# Swapping side chains on an antibody against holo-ACP synthase

An arginine sits beside a tryptophan in a glycine-rich loop of holo-[acyl-carrier-protein] synthase from Planctomycetota. That loop and the neighboring helices formed the site for an antibody Fv. Nothing here was measured in a lab: both the structures and the verdict on each change came from computation.

Target: MEIIAHGIDLVDCPRIAKMLDDHGQRFLDRVFTPAEQAYARSHKKNMVEKLSGRFAAKEAILKLIGTGWRGKIAWTDIEVINNDLGQPQVTLCGEVKEHATRMGITAVSVSITHAADFAIASAVAITHK

Starting antibody: VH: EVQLVESGGGLVQPGGSLRLSCATSGFSNRPAWMSWVRQAPGKGLVWIGEVNQKSGSANYTPSLKDQFTISRDNAKNTLYLQMNSLRAEDTAVYYCTRFEQGGEFDFILERQYWGQGTLVTVSS VL: DIQMTQSPSSLSASVGDRVTITCRASQDVSEQINWYQQKPGKAPKLLIYYADFLQSGVPSRFSGSGSGTDFTFTISSLQPEDIATYYCQQNSGYPYTFGQGTKLEIK

Computed backbone of the complex, before any changes:
Amino acid sequence: MEIIAHGIDLVDCPRIAKMLDDHGQRFLDRVFTPAEQAYARSHKKNMVEKLSGRFAAKEAILKLIGTGWRGKIAWTDIEVINNDLGQPQVTLCGEVKEHATRMGITAVSVSITHAADFAIASAVAITHK
Amino acid sequence: EVQLVESGGGLVQPGGSLRLSCATSGFSNRPAWMSWVRQAPGKGLVWIGEVNQKSGSANYTPSLKDQFTISRDNAKNTLYLQMNSLRAEDTAVYYCTRFEQGGEFDFILERQYWGQGTLVTVSS
Amino acid sequence: DIQMTQSPSSLSASVGDRVTITCRASQDVSEQINWYQQKPGKAPKLLIYYADFLQSGVPSRFSGSGSGTDFTFTISSLQPEDIATYYCQQNSGYPYTFGQGTKLEIK
Repeated sequence: MEIIAHGIDLVDCPRIAKMLDDHGQRFLDRVFTPAEQAYARSHKKNMVEKLSGRFAAKEAILKLIGTGWRGKIAWTDIEVINNDLGQPQVTLCGEVKEHATRMGITAVSVSITHAADFAIASAVAITHK
Repeated sequence: EVQLVESGGGLVQPGGSLRLSCATSGFSNRPAWMSWVRQAPGKGLVWIGEVNQKSGSANYTPSLKDQFTISRDNAKNTLYLQMNSLRAEDTAVYYCTRFEQGGEFDFILERQYWGQGTLVTVSS
Repeated sequence: DIQMTQSPSSLSASVGDRVTITCRASQDVSEQINWYQQKPGKAPKLLIYYADFLQSGVPSRFSGSGSGTDFTFTISSLQPEDIATYYCQQNSGYPYTFGQGTKLEIK
């Protein structure tokens, strides 16, 4: 078992708020799964903060994989949902999962934190060799 | 300042070969796809293919796949288009493009960069 | 390959007019359509991505709409600097095909 990739991303929360203001539900549906949207909405006052954290995590994972968002790869192929302890858990599907498997990735772990108007996410990928 | 600069175009005889270069500079380490697009004089845009900067995976327009090969030399920050068995209908301006998702502070916006193009003329 | 059919092939309009260009895909491309502007002698410039997201720095008079197979590009009030050829492109499936283009002239 070894670490084979790492990604980090910094997200300006006001810019997420602007995308939400400008595009509404279309922005949410493009970037976030229904479960992620429901999680963010349940936090009312902190909705933008929670959305920003999920976006930062997805960006960090896309950097780690190196494919970006293009063609059959969608932002919603990466889902970040907290477990019962409040820890973010990553699920990959679709073309993102196929690409990660070709790279030998067996698990991805993320950590998300917030300060001021920013969200930061760090992602680590491991392989079993 | 980011730049994409194509070179290697010129006059070539039918049946000949030519390798185009696309020098890149000023880009960050973000995930990217590098592509070639051509445009015959007075005609529309034709996507040739692309290569993933990190993995080297490539995708091509099927009818062009046996004639063109896209490659990248990461040490030189250069994208290549190898063109073989050239014909008059391959006469075009060839553009190099770079597609990035998620800028450092504009991570929602797609960013595309285009070079100026290099002219390839296939003529007897 | 997914064919992209643009209409019209060319058009002339006056400054201030509303201009509409359509693009039809031969199969469902969801909302994965880009619109480009190409001025004579220049490389194409991305204006709109994912059907209706405006690229940074693009004037608000430009807009896009549609989903599935039928897409529309609109200039709400034509300006002299909008003389160009406009292209749609799908990026839903390889190869990422372009429409044939629409040449826009000002009367």

Numbering runs sequentially along each chain. Antibody residues carry VH or VL, and bare residue names belong to the target.

In the starting model, the loop arginine, R70, formed a salt bridge with VH E50 and lay against VH W33, VH F99 and VL Y96. On the helices, R15, R26 and R30 each had an acidic partner, while VH I108 rested on M19, F27 and F55. Each design was built on the template, meaning the best sequence so far, and compared with it.

1. VH F107Q/VL Y50R weakened the modelled interaction. VH F107, in CDR-H3, had no consistent partner, but VL Y50, in CDR-L2, had leaned on R30 and hydrogen-bonded to R26 through its backbone. An arginine there may have been repelled by those two, though the new pose was too uncertain to tell. The starting antibody remained the template.

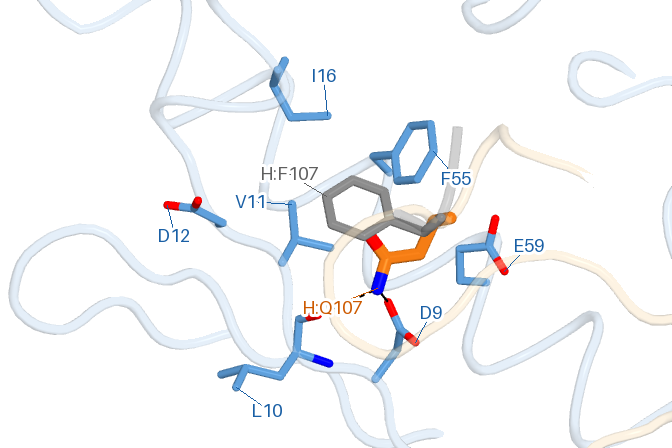
VH F107Q near target V11, D12, I16 and F55, with the old side chain gray, the new one orange and target residues blue. These views use one predicted model apiece and draw its polar contacts as dashes; only those that persist from model to model count as bonds in the text.

2. With VH W33F/VH F107A, the modelled interaction grew stronger. In CDR-H1, phenylalanine gave up tryptophan's hydrogen bond to the T67 backbone but lay against T67 and R70. VH position 107 still had no lasting contact, and VH K54 left G66. These contacts did not explain the gain. Both swaps entered the template.

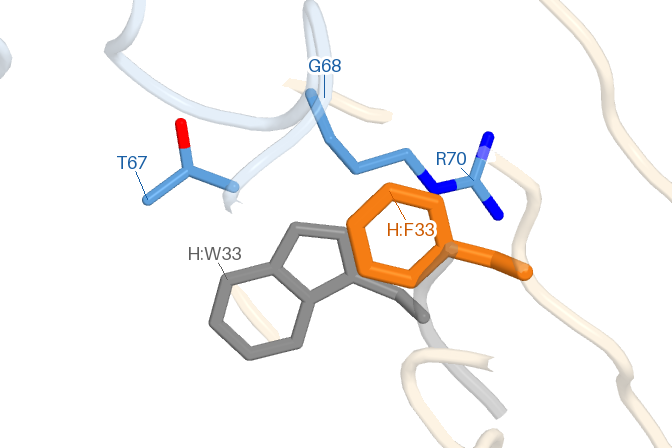
VH W33F beside target T67, G68 and R70.

3. VH G103S/VL S92Y made the modelled interaction stronger. In CDR-L3, a serine that had only grazed G71 and K72 became a tyrosine resting on K72, plausibly because a ring suits lysine's long hydrocarbon stem. VH S103 lost the glycine's backbone hydrogen bond to E59, while neighboring VH E104 gained a salt bridge with K63. Contacts with T67 and M19 slipped elsewhere. Both swaps were kept.

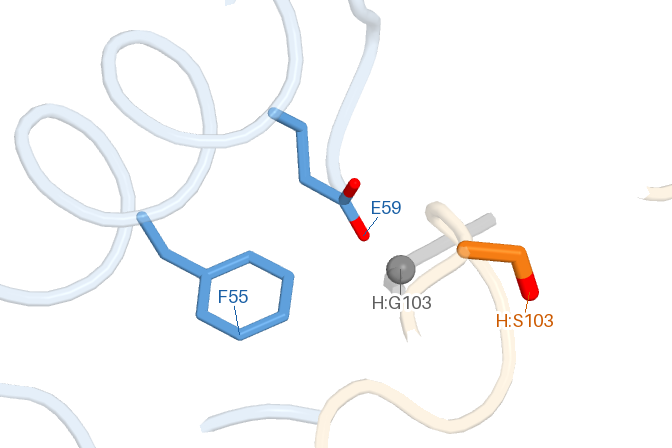
VH G103S near target F55 and E59.

4. The modelled interaction got weaker with VH E104T/VL Q32K. Threonine escaped the glutamate's like-charge neighbor D9 but gave up the K63 salt bridge. In CDR-L1, lysine kept the hydrogen bond to the G71 backbone and added contacts with W69 and the I73 backbone. Elsewhere, VH E110 lost its salt bridge with R30. Shifting charge toward positive may have suited this basic site poorly. The template stayed.

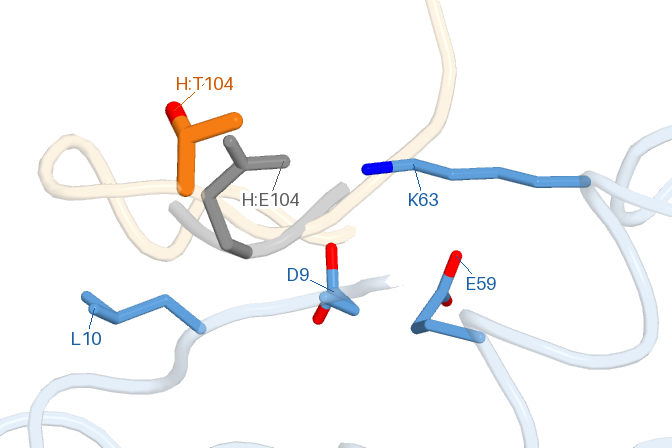
VH E104T among target D9, L10, E59 and K63.

5. VH Q101L/VL Y96L left the modelled interaction much weaker. VH Q101 had rested on W69, whereas leucine found no stable partner. VL Y96 had lain against R70 and hydrogen-bonded to the G71 backbone, and its replacement only brushed R70. The K63 salt bridge went too. Both swaps loosened the hold on the target loop, so neither could be blamed alone, and neither was kept.

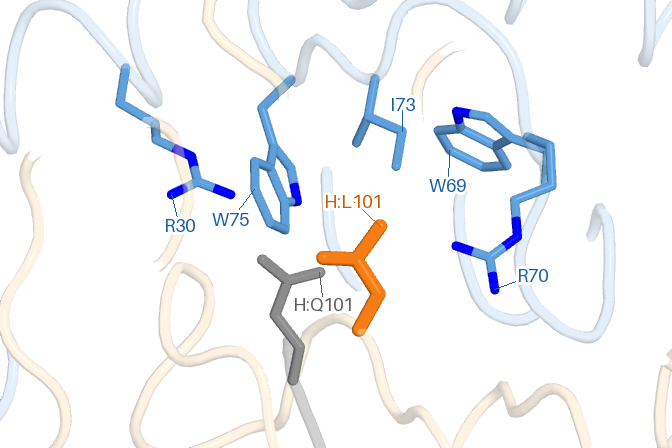
VH Q101L near target W69, R70, I73 and W75.

6. VH S103R/VL Y50E sharply weakened the modelled interaction. Glutamate might seem a natural partner for R26 and R30, yet it formed no salt bridge and hardly reached R30, where the tyrosine ring had rested. VH R103 found no regular partner, and contacts with W69 and K63 disappeared. Opposite charge alone seemed a poor substitute for the ring. The template was unchanged.

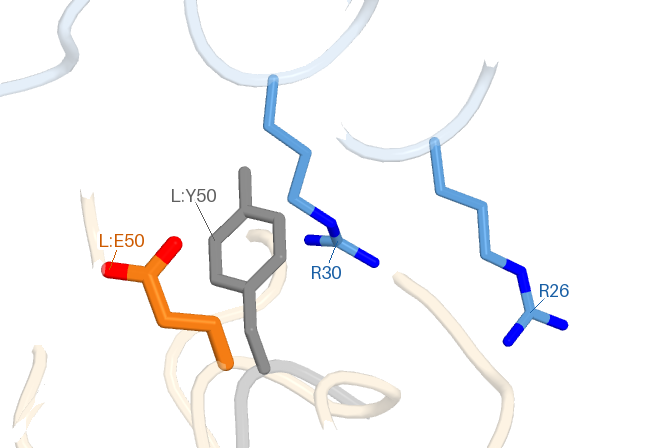
VL Y50E beside target R26 and R30.

7. VH A107Y/VL G93D strengthened the modelled interaction. The alanine, by now touching F55, became a tyrosine that also reached V11, R15, I16 and M19 and hydrogen-bonded to the D12 backbone. Its ring apparently filled a largely hydrophobic pocket with a polar edge. VL D93 made a salt bridge with K72 where glycine had offered no lasting contact. VH Q101 reached W75, VH D106 bonded to H23, and VH E104 traded its K63 salt bridge for a backbone hydrogen bond to R15. This pair joined the template.

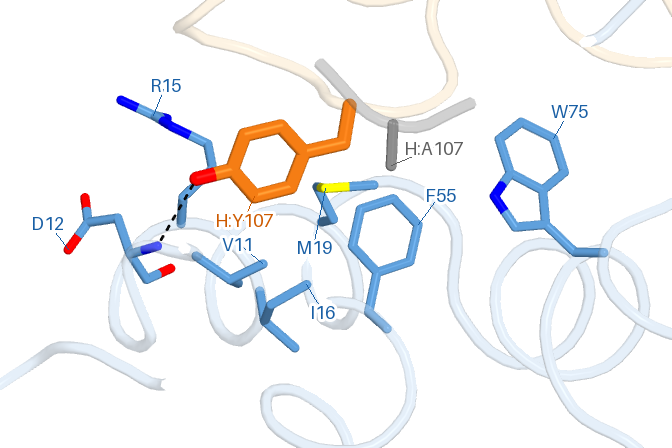
VH A107Y among target V11, D12, R15, I16, M19 and F55.

8. After VH E104Y/VL D93S, the modelled interaction was far weaker. The new tyrosine lay against F55, E59 and W75, but the pose shifted, CDR-H3 lost hydrogen bonds to R15 and H23, and VH Q101 left W75. Serine could not maintain the K72 salt bridge. The bulky ring may have displaced CDR-H3, though the two lost negative charges could also have mattered. Both swaps were dropped.

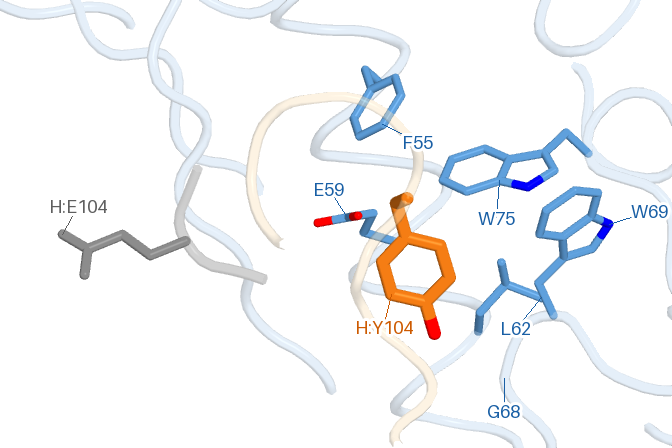
VH E104Y near target F55, E59 and W75, with the old binder laid onto the new pose.

9. VL Y94F/VL Y96F left the modelled interaction about the same. Each CDR-L3 tyrosine lost its hydroxyl. VL position 94 had only skimmed R70 to begin with. VL F96 gave up the hydrogen bond to G71 but lay against R70 and G71, suggesting that the ring mattered more than the hydroxyl there. The template kept its tyrosines.

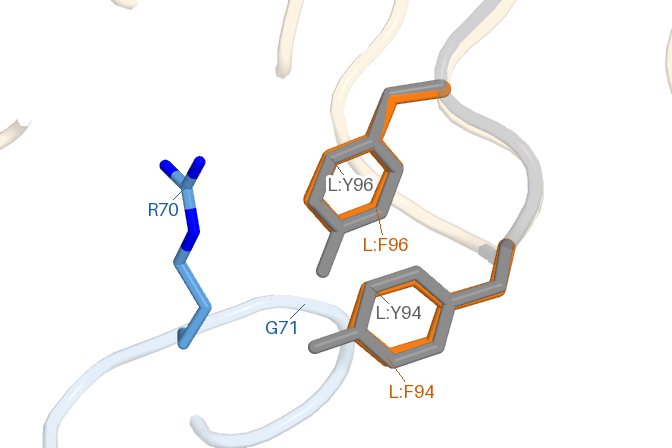
VL Y96F and VL Y94F beside target R70 and G71.

10. VH Y107F/VL N91Q gave a weaker modelled interaction. Phenylalanine stayed against R15, I16, M19 and F55 but lost V11 and the hydrogen bond to the D12 backbone. VH F105 also lost its bond to R15. VL Q91 gained a hydrogen bond to R70, which asparagine had scarcely reached. This hydroxyl therefore looked useful, although the pairing left that unproven. The template stood.

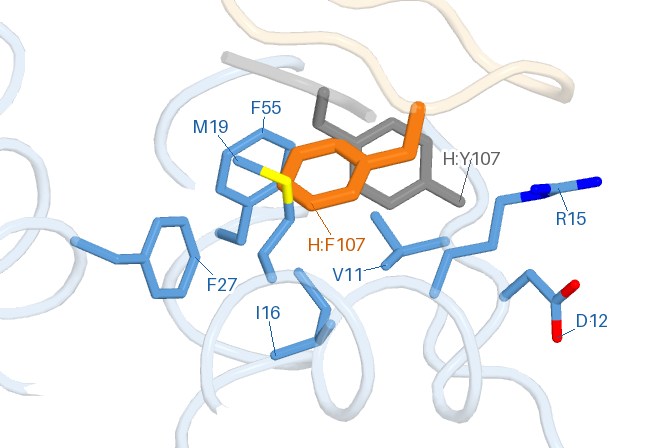
VH Y107F among target V11, D12, R15, I16, M19 and F55.

11. The modelled interaction became much weaker with VL Y50K/VL Y96I. Lysine no longer lay along R30, bonding to it through the backbone instead of to R26. Isoleucine still touched R70 but lost the G71 bond. The pose moved, bringing new VL contacts with R30 and F27 while CDR-H3 lost contacts with W75, M19 and H23. Removing two rings from beside arginines probably unsettled the fit. Neither swap was retained.

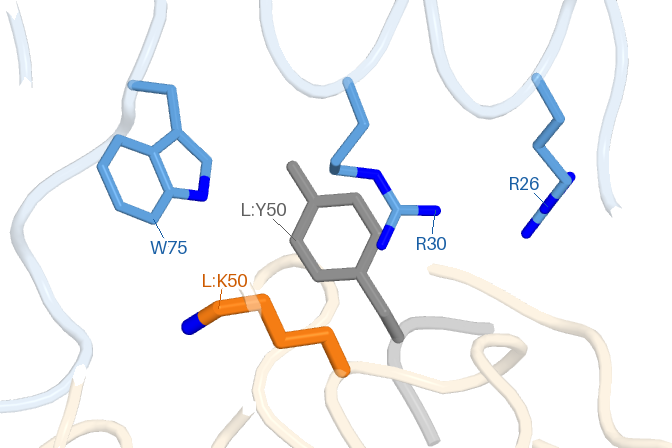
VL Y50K near target R26, R30 and W75.

12. VL Y50W/VL N91D made little difference to the modelled interaction. Tryptophan reproduced tyrosine's contact with R30 and its backbone bond to R26, consistent with a need for an aromatic face. VL D91 added a salt bridge with R70 without a net gain, perhaps because that arginine already had VH E50. The template was left as it was.

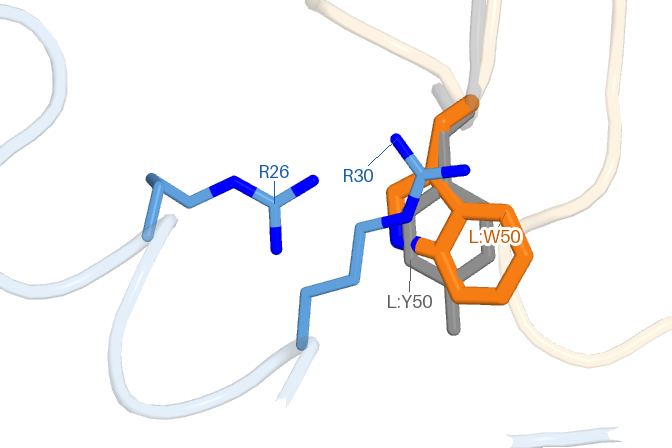
VL Y50W beside target R26 and R30.

13. VH F105V/VL Y50P made the modelled interaction far weaker. VH F105, in CDR-H3, had lain against R15 and hydrogen-bonded to it through the backbone, while valine made only glancing contact. Proline still touched R30 but lost the bond to R26. CDR-H3 contacts with W75, M19 and H23 also vanished. Again, two arginines had lost aromatic partners, a likely cause. The pair was discarded.

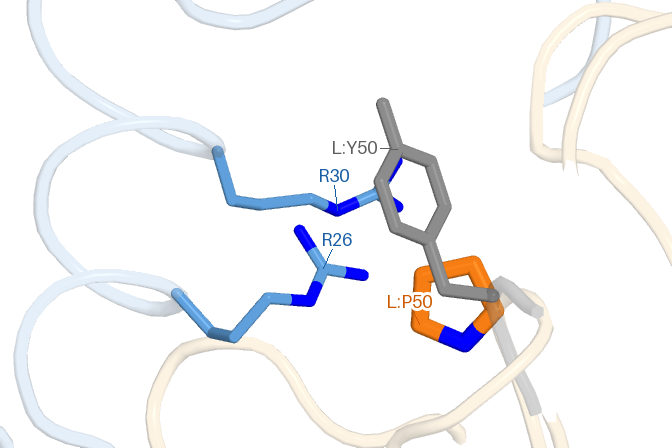
VL Y50P beside target R26 and R30.

14. With VH F99Q/VH F105P, the modelled interaction weakened. Glutamine stayed against R70, and proline touched R15 and I16. However, the backbone bonds from VH positions 104 and 105 to R15 disappeared, along with the H23 hydrogen bond and VH Q101's contact with W75. Proline restricts the backbone and may have reshaped CDR-H3, though the ring lost beside R70 could have contributed. The template carried on.

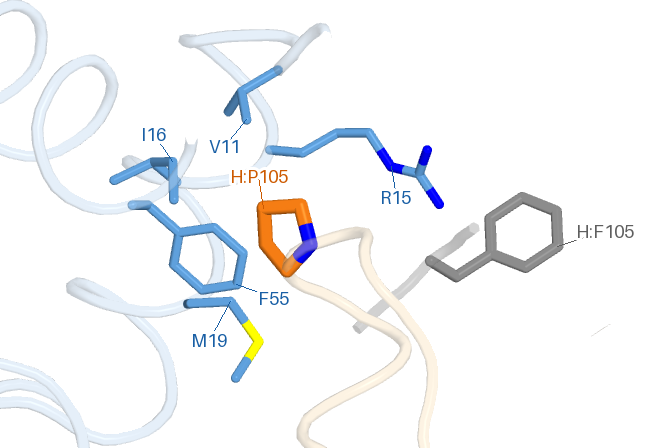
VH F105P near target R15, I16 and M19, with the old binder laid onto the new pose.

15. VH Y107W/VL F53D produced a weaker modelled interaction. Tryptophan touched the same pocket residues as tyrosine but made no bond to the D12 backbone. In CDR-L2, aspartate replaced a ring spread across H23, R26 and R30, forming salt bridges with both arginines. CDR-H3 lost backbone bonds to R15 and R30. The new charge pairs apparently could not make up for these losses, and the swaps were not kept.

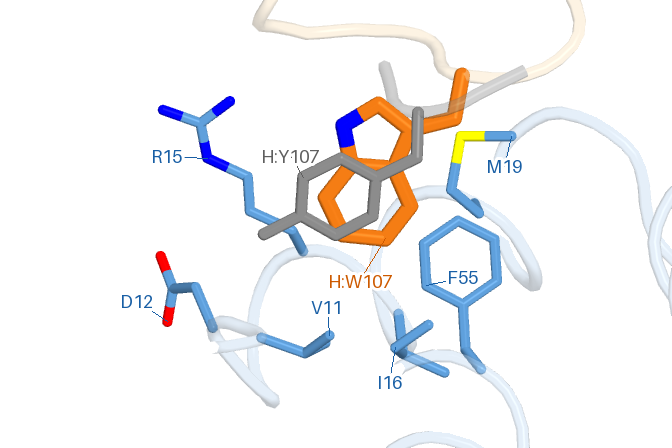
VH Y107W among target V11, D12, R15, I16, M19 and F55.

Design 7 was the best overall, with a confidently predicted interface and a far stronger modelled interaction than the starting antibody. It carried VH W33F/VH G103S/VH F107Y/VL S92Y/VL G93D.

Final antibody: VH: EVQLVESGGGLVQPGGSLRLSCATSGFSNRPAFMSWVRQAPGKGLVWIGEVNQKSGSANYTPSLKDQFTISRDNAKNTLYLQMNSLRAEDTAVYYCTRFEQGSEFDYILERQYWGQGTLVTVSS VL: DIQMTQSPSSLSASVGDRVTITCRASQDVSEQINWYQQKPGKAPKLLIYYADFLQSGVPSRFSGSGSGTDFTFTISSLQPEDIATYYCQQNYDYPYTFGQGTKLEIK

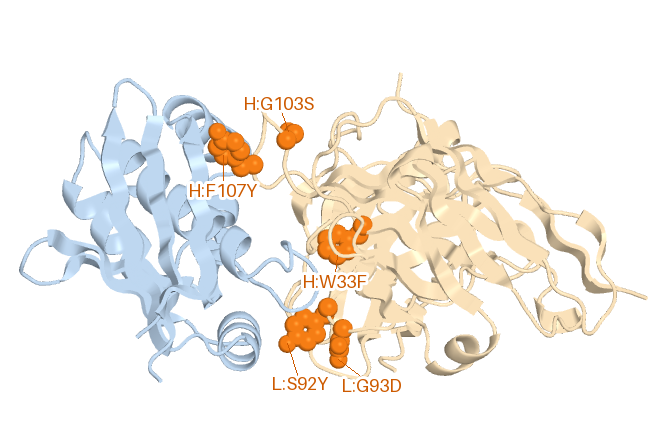
The final complex, with the target pale blue, the antibody pale orange and side chains that differ from the start as orange spheres.

Because every swap came paired, the lessons about single positions remain inferences. The predictions favored meeting this target's basic residues with both rings and acids. R70 lay against VH F33, VH F99 and VL Y96 and paired with VH E50. R26 and R30 had VL Y50 and VL F53, backed by VL E31, VL D52 and VH E110. K72 had VL Y92 and VL D93, and R15 had the ring of VH F105.

In the hydrophobic patch around I16, M19 and F55, the predictions favored tyrosine at VH 107, which could also bond to the D12 backbone. Beside it, VH I108 covered M19, F27 and W75, and VH Q101 lay against W69 and W75.

Tryptophan at VL 50 and phenylalanine at VL 96 appeared tolerated. The predictions argued against replacing the rings at VL 50, VL 53, VL 96 or VH 105 with charged or aliphatic side chains, removing the acids at VH 104 and VL 93, or disturbing the CDR-H3 backbone beside R15.